A binder for this site on KdsC, the 3-deoxy-D-manno-octulosonate 8-phosphate phosphatase from Ignavibacteriota, faces a problem of mixed chemistry. The target offers backbone hydrogen bonds along a strand, surrounded by lysines, arginines and hydrophobic side chains. How can a small protein cover the greasy parts without leaving charged groups stranded, away from water and without partners?

The target sequence is: MVIDKVLRDKNIRFKEKAEKIKVILTDVDGVLTDTGIYYGPQGEALKRYSVRDGMGIERLRRNFGIETIIITGENSAAVKSRAQKLKMQEYYLGVKDKTEALEQIKKKNGFTKEEIAYIGDDSNDYDVIQQCGFTATPADGMSFIKEIVDYVCETKAGYGAFREFAELIMAFKNVT

The starting design, a 72-residue minibinder, is: GPRFLLEDVDDEPDYEGYPFELTVPDPDPEYRDATVEIIRDVIDELARQGAAPVIIVTDDDALKALVRRRLS

This is the structural model for those sequences.
Amino acid sequence: MVIDKVLRDKNIRFKEKAEKIKVILTDVDGVLTDTGIYYGPQGEALKRYSVRDGMGIERLRRNFGIETIIITGENSAAVKSRAQKLKMQEYYLGVKDKTEALEQIKKKNGFTKEEIAYIGDDSNDYDVIQQCGFTATPADGMSFIKEIVDYVCETKAGYGAFREFAELIMAFKNVT
Amino acid sequence: GPRFLLEDVDDEPDYEGYPFELTVPDPDPEYRDATVEIIRDVIDELARQGAAPVIIVTDDDALKALVRRRLS
Repeated sequence: MVIDKVLRDKNIRFKEKAEKIKVILTDVDGVLTDTGIYYGPQGEALKRYSVRDGMGIERLRRNFGIETIIITGENSAAVKSRAQKLKMQEYYLGVKDKTEALEQIKKKNGFTKEEIAYIGDDSNDYDVIQQCGFTATPADGMSFIKEIVDYVCETKAGYGAFREFAELIMAFKNVT
Repeated sequence: GPRFLLEDVDDEPDYEGYPFELTVPDPDPEYRDATVEIIRDVIDELARQGAAPVIIVTDDDALKALVRRRLS
């Protein structure tokens, strides 16, 4: 049985939204990480990422030309290093208002609302989520975010939630 | 098998069989010892969850040397 077919059959209501996606925007903490905080004497010492999410980012790019763009309120060296290792061409650190970053992305790249997917988990994602075309949150995202997104992942943040959303999108992008 | 693998930011990722990656910005030299202990704590916790080996990403060669010496 083809896993893409299982995902499509289970999620047919999202077919029209998923097919339109050309870019995925993601928060870091509480999506790509497990919300673990690893502080030392200088502040943040490291971040822990799921390898499955990294593979999802690579598969999206390689197979469908869909880039992933990080948007975070944190000005983090760990996030910058992760973005560089994954060869991200565009990412936004230290963002006070994520809707401003969204408007920059749309202007720079020419994306419409319907072409933009977003995955986030907390209050600073609330406004930007409502301005994107296909939206998700990890299993452990905040309840008020779960109430407004299209898709609530079964997987927790930092354990592959991003990968789950990526695979859902790719299942509807698959060409025969 | 090994508990961790050390990589630079520019190394090509090899994700087969690895559950997690720790991205470790270069600490000021006076804080390298503290950073190694934080890495140890994370690796030990992940090992209790059955998650090994862990990829450790840093461009700080002195930090890598300490990690090899203390955590191998």

All the structures and binding outcomes here come from computation, and none has been measured. Mutations are always in the binder, and each candidate is built on the best design so far.

## A loop valine beside a helix

The binder's Val9 sits in a loop and rests against Ser81, Gln84 and Lys85 on a target helix. What is your call on Val9→Asn: keep, cut, or indifferent?

Indifferent; predicted binding is about flat. Asn9 only grazes the target's Ser81 and Lys85, which suggests that the valine's packing contributes little by itself. We stay with the starting design.

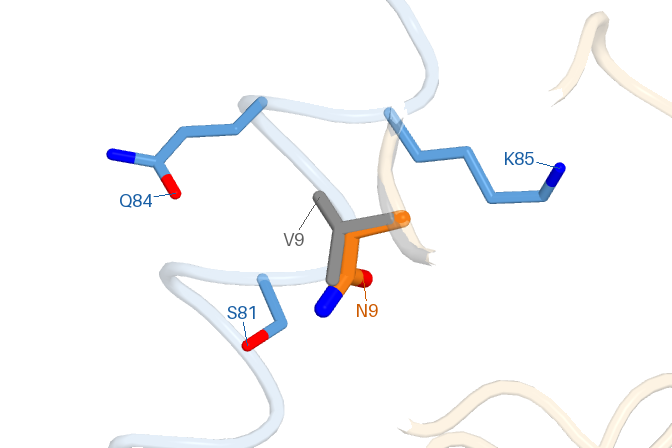
Val9→Asn, with the old side chain in gray, the new one in orange, and the target's Ser81, Gln84 and Lys85 in blue. Here and below, any dashes link polar atoms that lie close in one sampled model; the text follows the consensus of the predictions, so the two can differ.

## Where two loops meet

Tyr31, in a binder loop, lies against the target's loop residues Pro41 and Gln42. In what direction, if any, would Tyr31→Asn move binding?

In neither; modelled binding stays roughly put, and the mutation is left behind. Asn31 touches both residues and hydrogen-bonds to Gln42, while the binder's Asp28 loses a hydrogen bond to that same glutamine. One bond may simply be standing in for another.

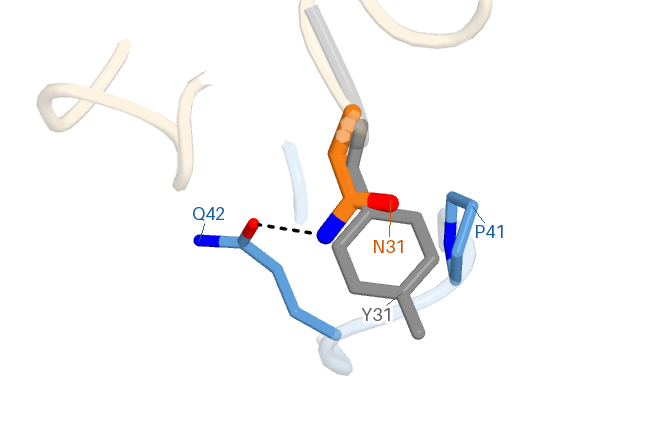
Tyr31→Asn beside the target's Pro41 and Gln42.

## A pair of tyrosines

Thr23, on the binder's second strand, pairs its backbone with the target's Lys47 and touches Tyr49, Ala78 and Ser81. The binder's Leu46, on its first helix, leans on the target's Arg48. Is it correct to say that Thr23→Tyr/Leu46→Tyr outperforms the best design so far?

No; it is predicted to underperform by a wide margin, and is dropped. Yet Tyr23 extends its reach to the target's Arg82 and Lys85, and Tyr46 adds a hydrogen bond to Arg48. The binder's Glu21 loses its packing against Lys85, so crowding is a possibility, though we cannot tell which tyrosine is responsible. More contact need not mean a better fit.

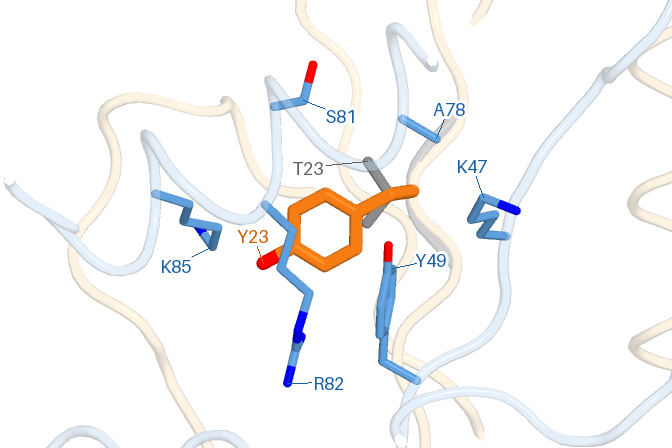
Thr23→Tyr among the target's Lys47, Tyr49, Ala78, Ser81, Arg82 and Lys85.

## A charge and an isomer

Return to the binder's Val9, against the target helix, and add Leu22, a strand residue touching the target's Leu46 and Arg48. Is Val9→Glu/Leu22→Ile a poorer binder than the best design so far?

Yes, a poorer one in the prediction, so neither mutation stays. Ile22 keeps the leucine's partners, but Glu9 makes no lasting contact, and the binder's Asp8 and Asp11 lose their backbone hydrogen bonds to the target's Lys85. Binder Glu21 gains a salt bridge to that lysine, apparently too little compensation. A disturbed loop is a plausible cause, but the isoleucine may share the blame.

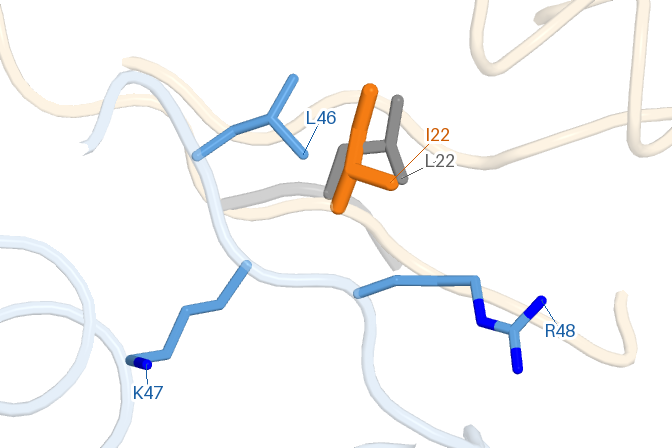
Leu22→Ile beside the target's Leu46, Lys47 and Arg48.

## One ring or two

The binder's loop residue Tyr15 contacts Val51 and Met55 on a target helix. Does the Tyr15→Trp candidate still hold onto the target as well as before?

Yes, and it is predicted to hold even better. Trp15 retains both contacts and also reaches the target's Gly54, Glu58 and Leu86. The broader indole ring probably covers this largely hydrophobic patch more completely, shielding more of it from water. Trp15 is carried forward.

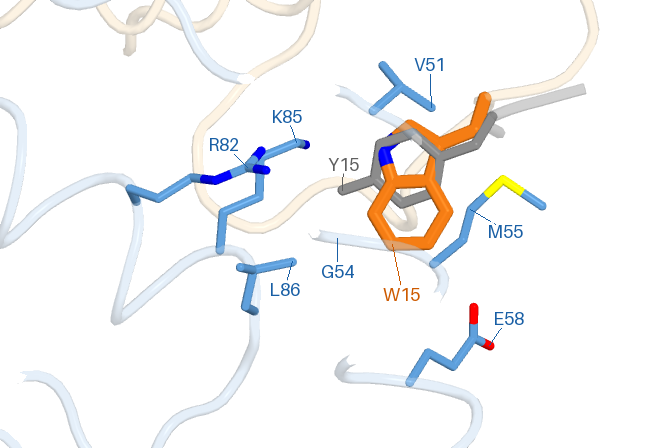
Tyr15→Trp with target residues including Val51, Gly54, Met55, Glu58 and Leu86.

## Proline at position 11

The backbone of Asp11, in a binder loop, hydrogen-bonds to the target's Lys85. Where does Asp11→Pro land relative to the best design so far?

Below it in predicted binding, so Asp11 remains. Pro11 has no stable partner on the target, and the effect spreads along the binder: Asp8 loses its bond to Lys85, and Val9 comes away from the target's Gln84 and Lys85. Proline restricts backbone angles, and here it may exclude the shape that fits around the lysine.

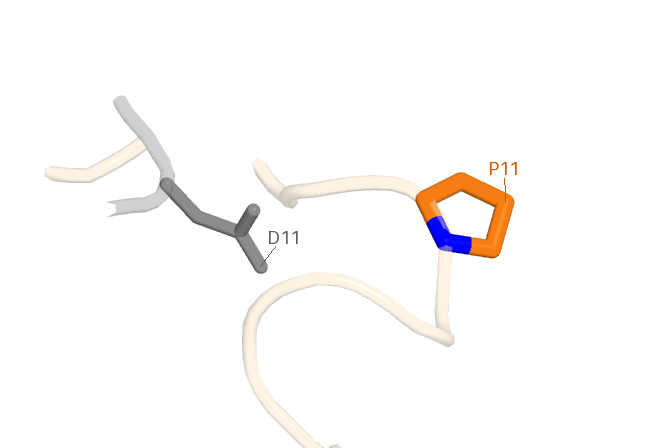
Asp11→Pro, with the old binder laid onto the new pose and no target residue near enough to draw.

## Alanine at position 8

In the same binder loop, Asp8 also uses its backbone to hydrogen-bond with the target's Lys85. Would you keep Asp8→Ala, cut it, or be indifferent?

Cut it; computed binding worsens sharply. Ala8 makes no persistent target contact, and the binder's Thr23 loses touch with the target's Ser81. Alanine has the same backbone atoms as aspartate, so the side chain presumably matters indirectly, perhaps by shaping the loop or by offering negative charge near a positive surface.

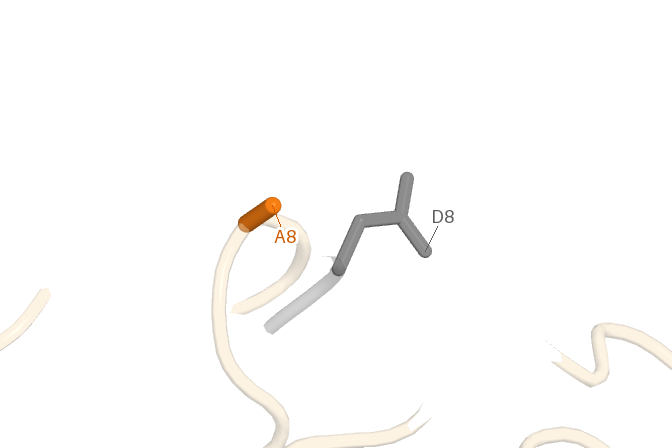
Asp8→Ala, with the old binder overlaid on the new pose and the target too distant to be drawn.

## Just before the strand

The binder's Pro19, in the loop leading into its second strand, shares a backbone-to-backbone hydrogen bond with the target's Val51. Which way, if at all, does Pro19→Glu move binding?

Upward, according to the prediction, and Glu19 is carried forward. The backbone bond persists, no new contact appears, and the binder's Phe20 slips off the target's Ser50, so the contacts do not explain the gain. Longer-range attraction to the target's nearby Arg52 is one possibility.

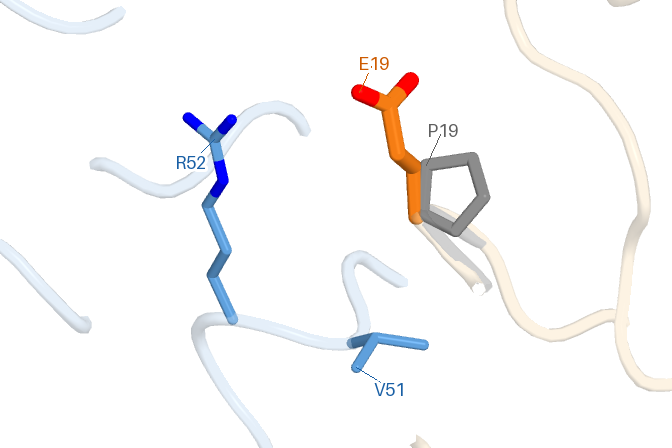
Pro19→Glu beside the target's Val51 and Arg52.

## Exchanging polar and nonpolar

Glu12, in a binder loop, forms a salt bridge with the target's Lys87, while Ile55, on the binder's third strand, just brushes the target's Val51. Can we say that Glu12→Ile/Ile55→Thr outperforms the best design so far?

We cannot; it underperforms in the model and is set aside. Neither new residue settles against the target. Losing the salt bridge is an obvious suspect, but a polar threonine could also weaken the binder's internal packing, and this candidate does not separate the two effects.

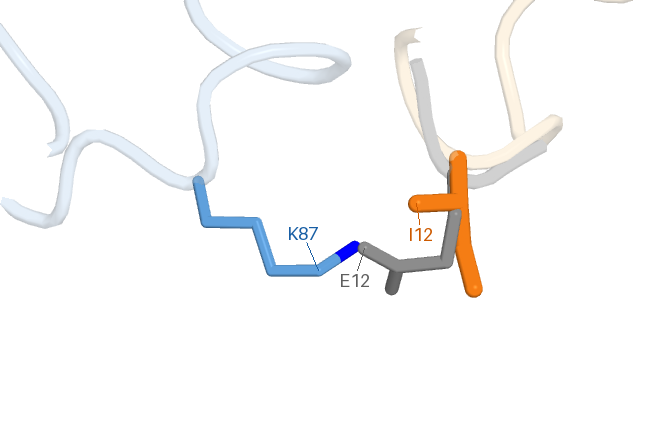
Glu12→Ile near the target's Lys87.

## Two positions on the pairing strand

The binder's Phe20 lies against the target's Arg48 and Tyr159. Further along, binder Thr23 pairs with the target's Lys47 and touches Tyr49, Ala78 and Ser81. Does Phe20→His/Thr23→Val make a poorer binder?

No, a roughly equivalent one by prediction, and the pair is not adopted. His20 gives up Tyr159 but hydrogen-bonds to Arg48. Val23 preserves the backbone pairing and exchanges Ser81 for the target's Arg82. Both mutations could be neutral, or a gain from one could hide a loss from the other.

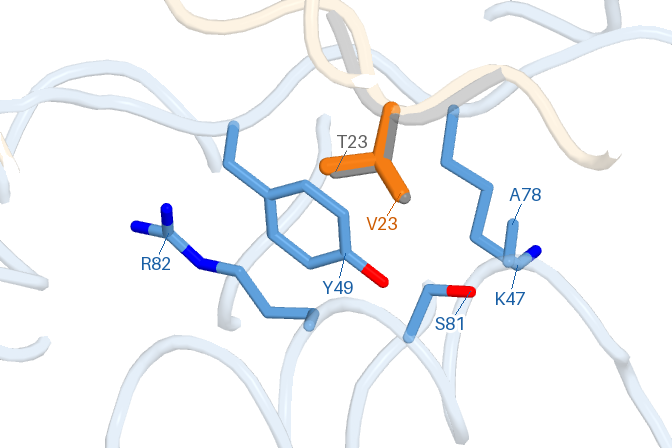
Thr23→Val among the target's Lys47, Tyr49, Ala78, Ser81 and Arg82.

## One carbon fewer

Ile38, on the binder's first helix, now nestles against the target's Ala45 and Leu46. With Ile38→Val, does the binder hold on as well as before?

Yes, about as well in the model. Val38 keeps both contacts and also meets the target's Tyr38. This spot seems content with either branched hydrophobic side chain, and we continue with isoleucine.

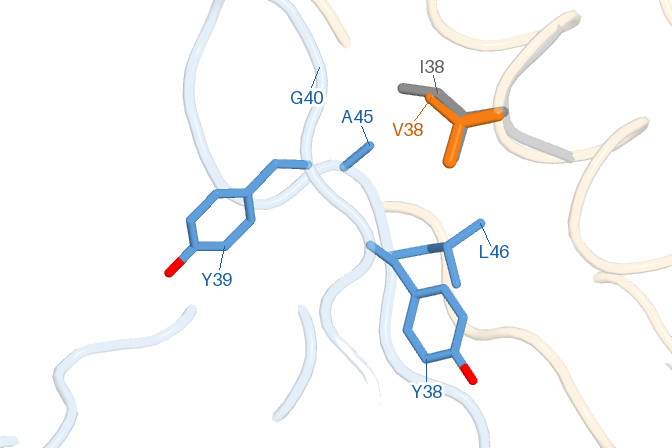
Ile38→Val with the target's Tyr38, Tyr39, Gly40, Ala45 and Leu46.

## Tryptophan at position 21

Glu21, on the binder's second strand, pairs its backbone with the target's Tyr49 and forms a salt bridge with Arg82. Where would you place Glu21→Trp against the best design so far?

Below it, as computed, so the glutamate stays. Trp21 maintains the backbone bond and spreads across the target's Tyr49, Arg82, Lys85 and Leu86. However, the salt bridge is gone, and the binder's Trp15 loses contact with the target's Glu58. The added packing probably cannot repay the cost of depriving the arginine of its partner.

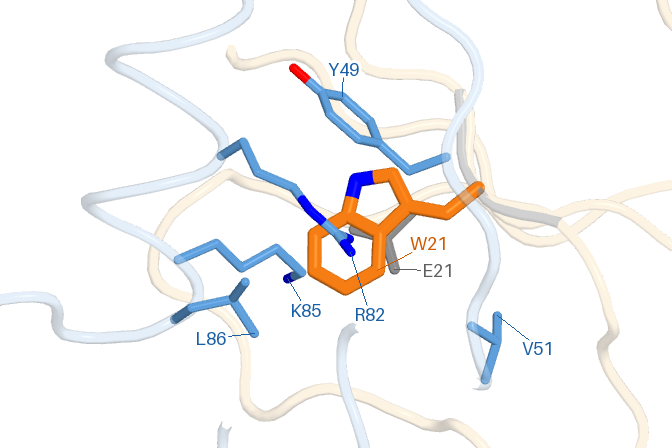
Glu21→Trp among the target's Tyr49, Val51, Arg82, Lys85 and Leu86.

## Phenylalanine at position 21

Now consider a smaller ring in place of the same glutamate, with its bonds to the target's Tyr49 and Arg82. What is the call on Glu21→Phe: keep, cut, or indifferent?

Cut; predicted binding worsens. Phe21 preserves the backbone bond and touches the target's Val51 and Arg82, but cannot form a salt bridge. Two rings of different sizes both fall short, which points toward the missing charge as the shared cause.

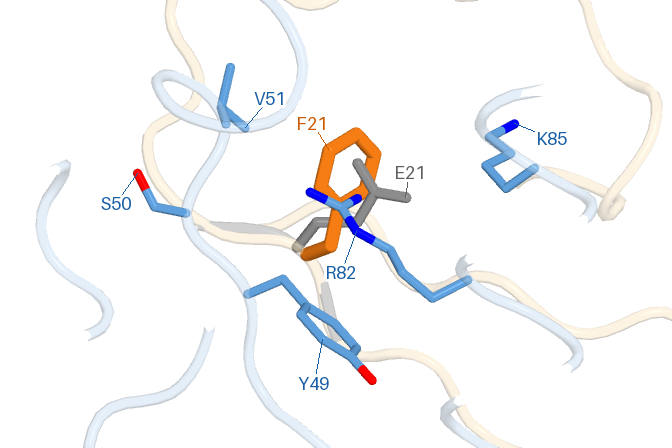
Glu21→Phe with the target's Tyr49, Ser50, Val51, Arg82 and Lys85.

## Histidine beside a glutamine

The binder's loop residue Asp28 sits against the target's Gln42 and hydrogen-bonds to it through both backbone and side chain. Does Asp28→His push binding up, down, or nowhere?

Nowhere much, the model says, and Asp28 is retained. His28 keeps only the backbone bond. The aspartate's side-chain contacts therefore look dispensable, perhaps because water serves the glutamine equally well.

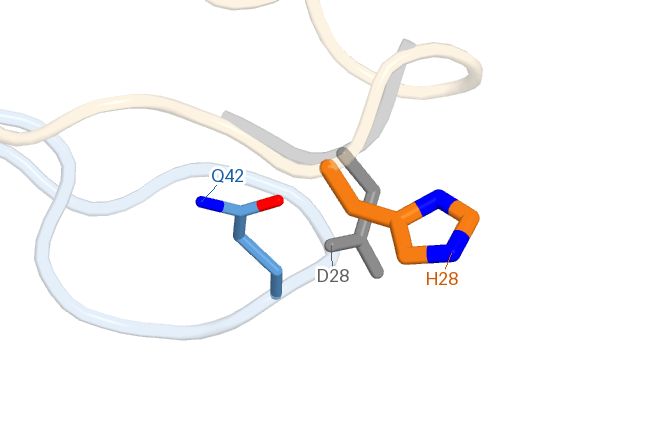
Asp28→His beside the target's Gln42.

## A loop lysine and a strand valine

Tyr18, in a binder loop, makes only glancing contact with the target's Val51. Binder Thr23 still pairs with the target's Lys47 and meets Tyr49, Ala78 and Ser81. Is it fair to say that Tyr18→Lys/Thr23→Val outperforms the best design so far?

It is; predicted binding improves, and both mutations are carried forward. Lys18 also only skims Val51, and Val23 again trades Ser81 for the target's Arg82. Elsewhere, the binder's Glu19 gains a salt bridge with the target's Arg52, while binder Val9 and Glu21 pick up Ser81 and Val51, respectively.

Valine has nearly the shape of threonine without the hydroxyl, which may suit these neighbors, and the lysine might help reposition Glu19. Since neither mutation appears alone, and Val23 alongside His20 makes little difference, the credit belongs to the pair.

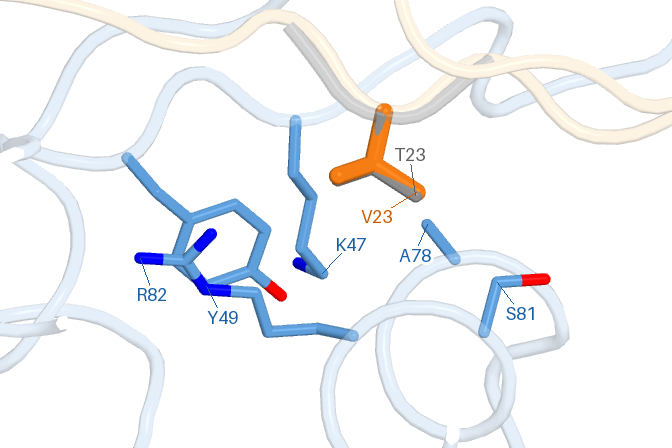
Thr23→Val with the target's Lys47, Tyr49, Ala78, Ser81 and Arg82.

## Lysine on the helix

Ile39, on the binder's first helix, scarcely reaches the target's Leu46. Is Ile39→Lys a poorer binder than the best design so far?

Yes, it is predicted to be much poorer, and is discarded. Lys39 merely brushes the target's Ala45, yet contacts shift across the interface. A few appear, but binder Val9 leaves target Lys85, binder Glu19 loses its bridge to Arg52, and binder Asp28 loses its backbone bond to Gln42. The isoleucine may support the binder's hydrophobic core, where a charge could disturb the placement of the whole binding face.

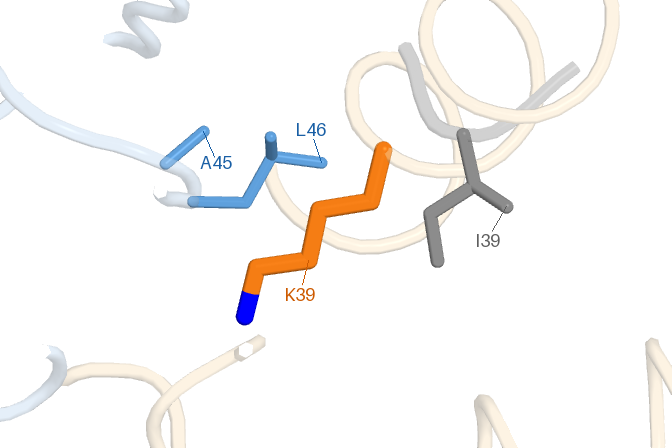
Ile39→Lys near the target's Ala45 and Leu46.

## What this target wants

The best design overall carries Tyr15→Trp/Tyr18→Lys/Pro19→Glu/Thr23→Val. It is predicted to bind far better than the starting design, and its interface is modelled with confidence.

Its sequence is: GPRFLLEDVDDEPDWEGKEFELVVPDPDPEYRDATVEIIRDVIDELARQGAAPVIIVTDDDALKALVRRRLS

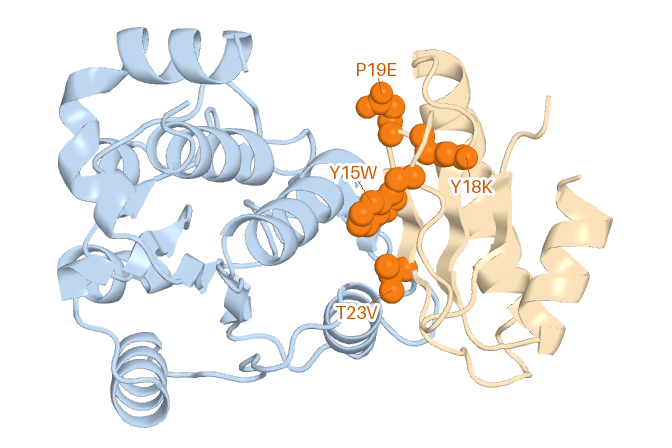
The final complex, with the target in pale blue, the binder in pale orange, and the side chains that differ from the start as orange spheres.

The predictions favor a binder whose backbone at positions 19, 21 and 23 pairs with the target's Val51, Tyr49 and Lys47. Around that frame, they favor glutamates facing positive charges: binder positions 19 and 21 opposite the target's Arg52 and Arg82, and probably position 12 opposite Lys87. Binder position 15 does better with tryptophan over the patch around the target's Val51 and Met55. Position 23 appears to suit a compact branched residue, with valine favored in the company of Lys18.

They also favor preserving the binder loop around the target's Lys85, especially Asp8, and keeping hydrophobic side chains at binder positions 38 and 39. Positions 9, 28 and 31 each tolerate the polar replacement tried alone. The changes to avoid, on these predictions, are alanine at 8, proline at 11, aromatic rings at 21, lysine at 39, and the pairs Thr23→Tyr/Leu46→Tyr, Val9→Glu/Leu22→Ile and Glu12→Ile/Ile55→Thr. Extra bulk is expected to help where it covers the hydrophobic patch, and to hurt where it takes the place of a salt bridge.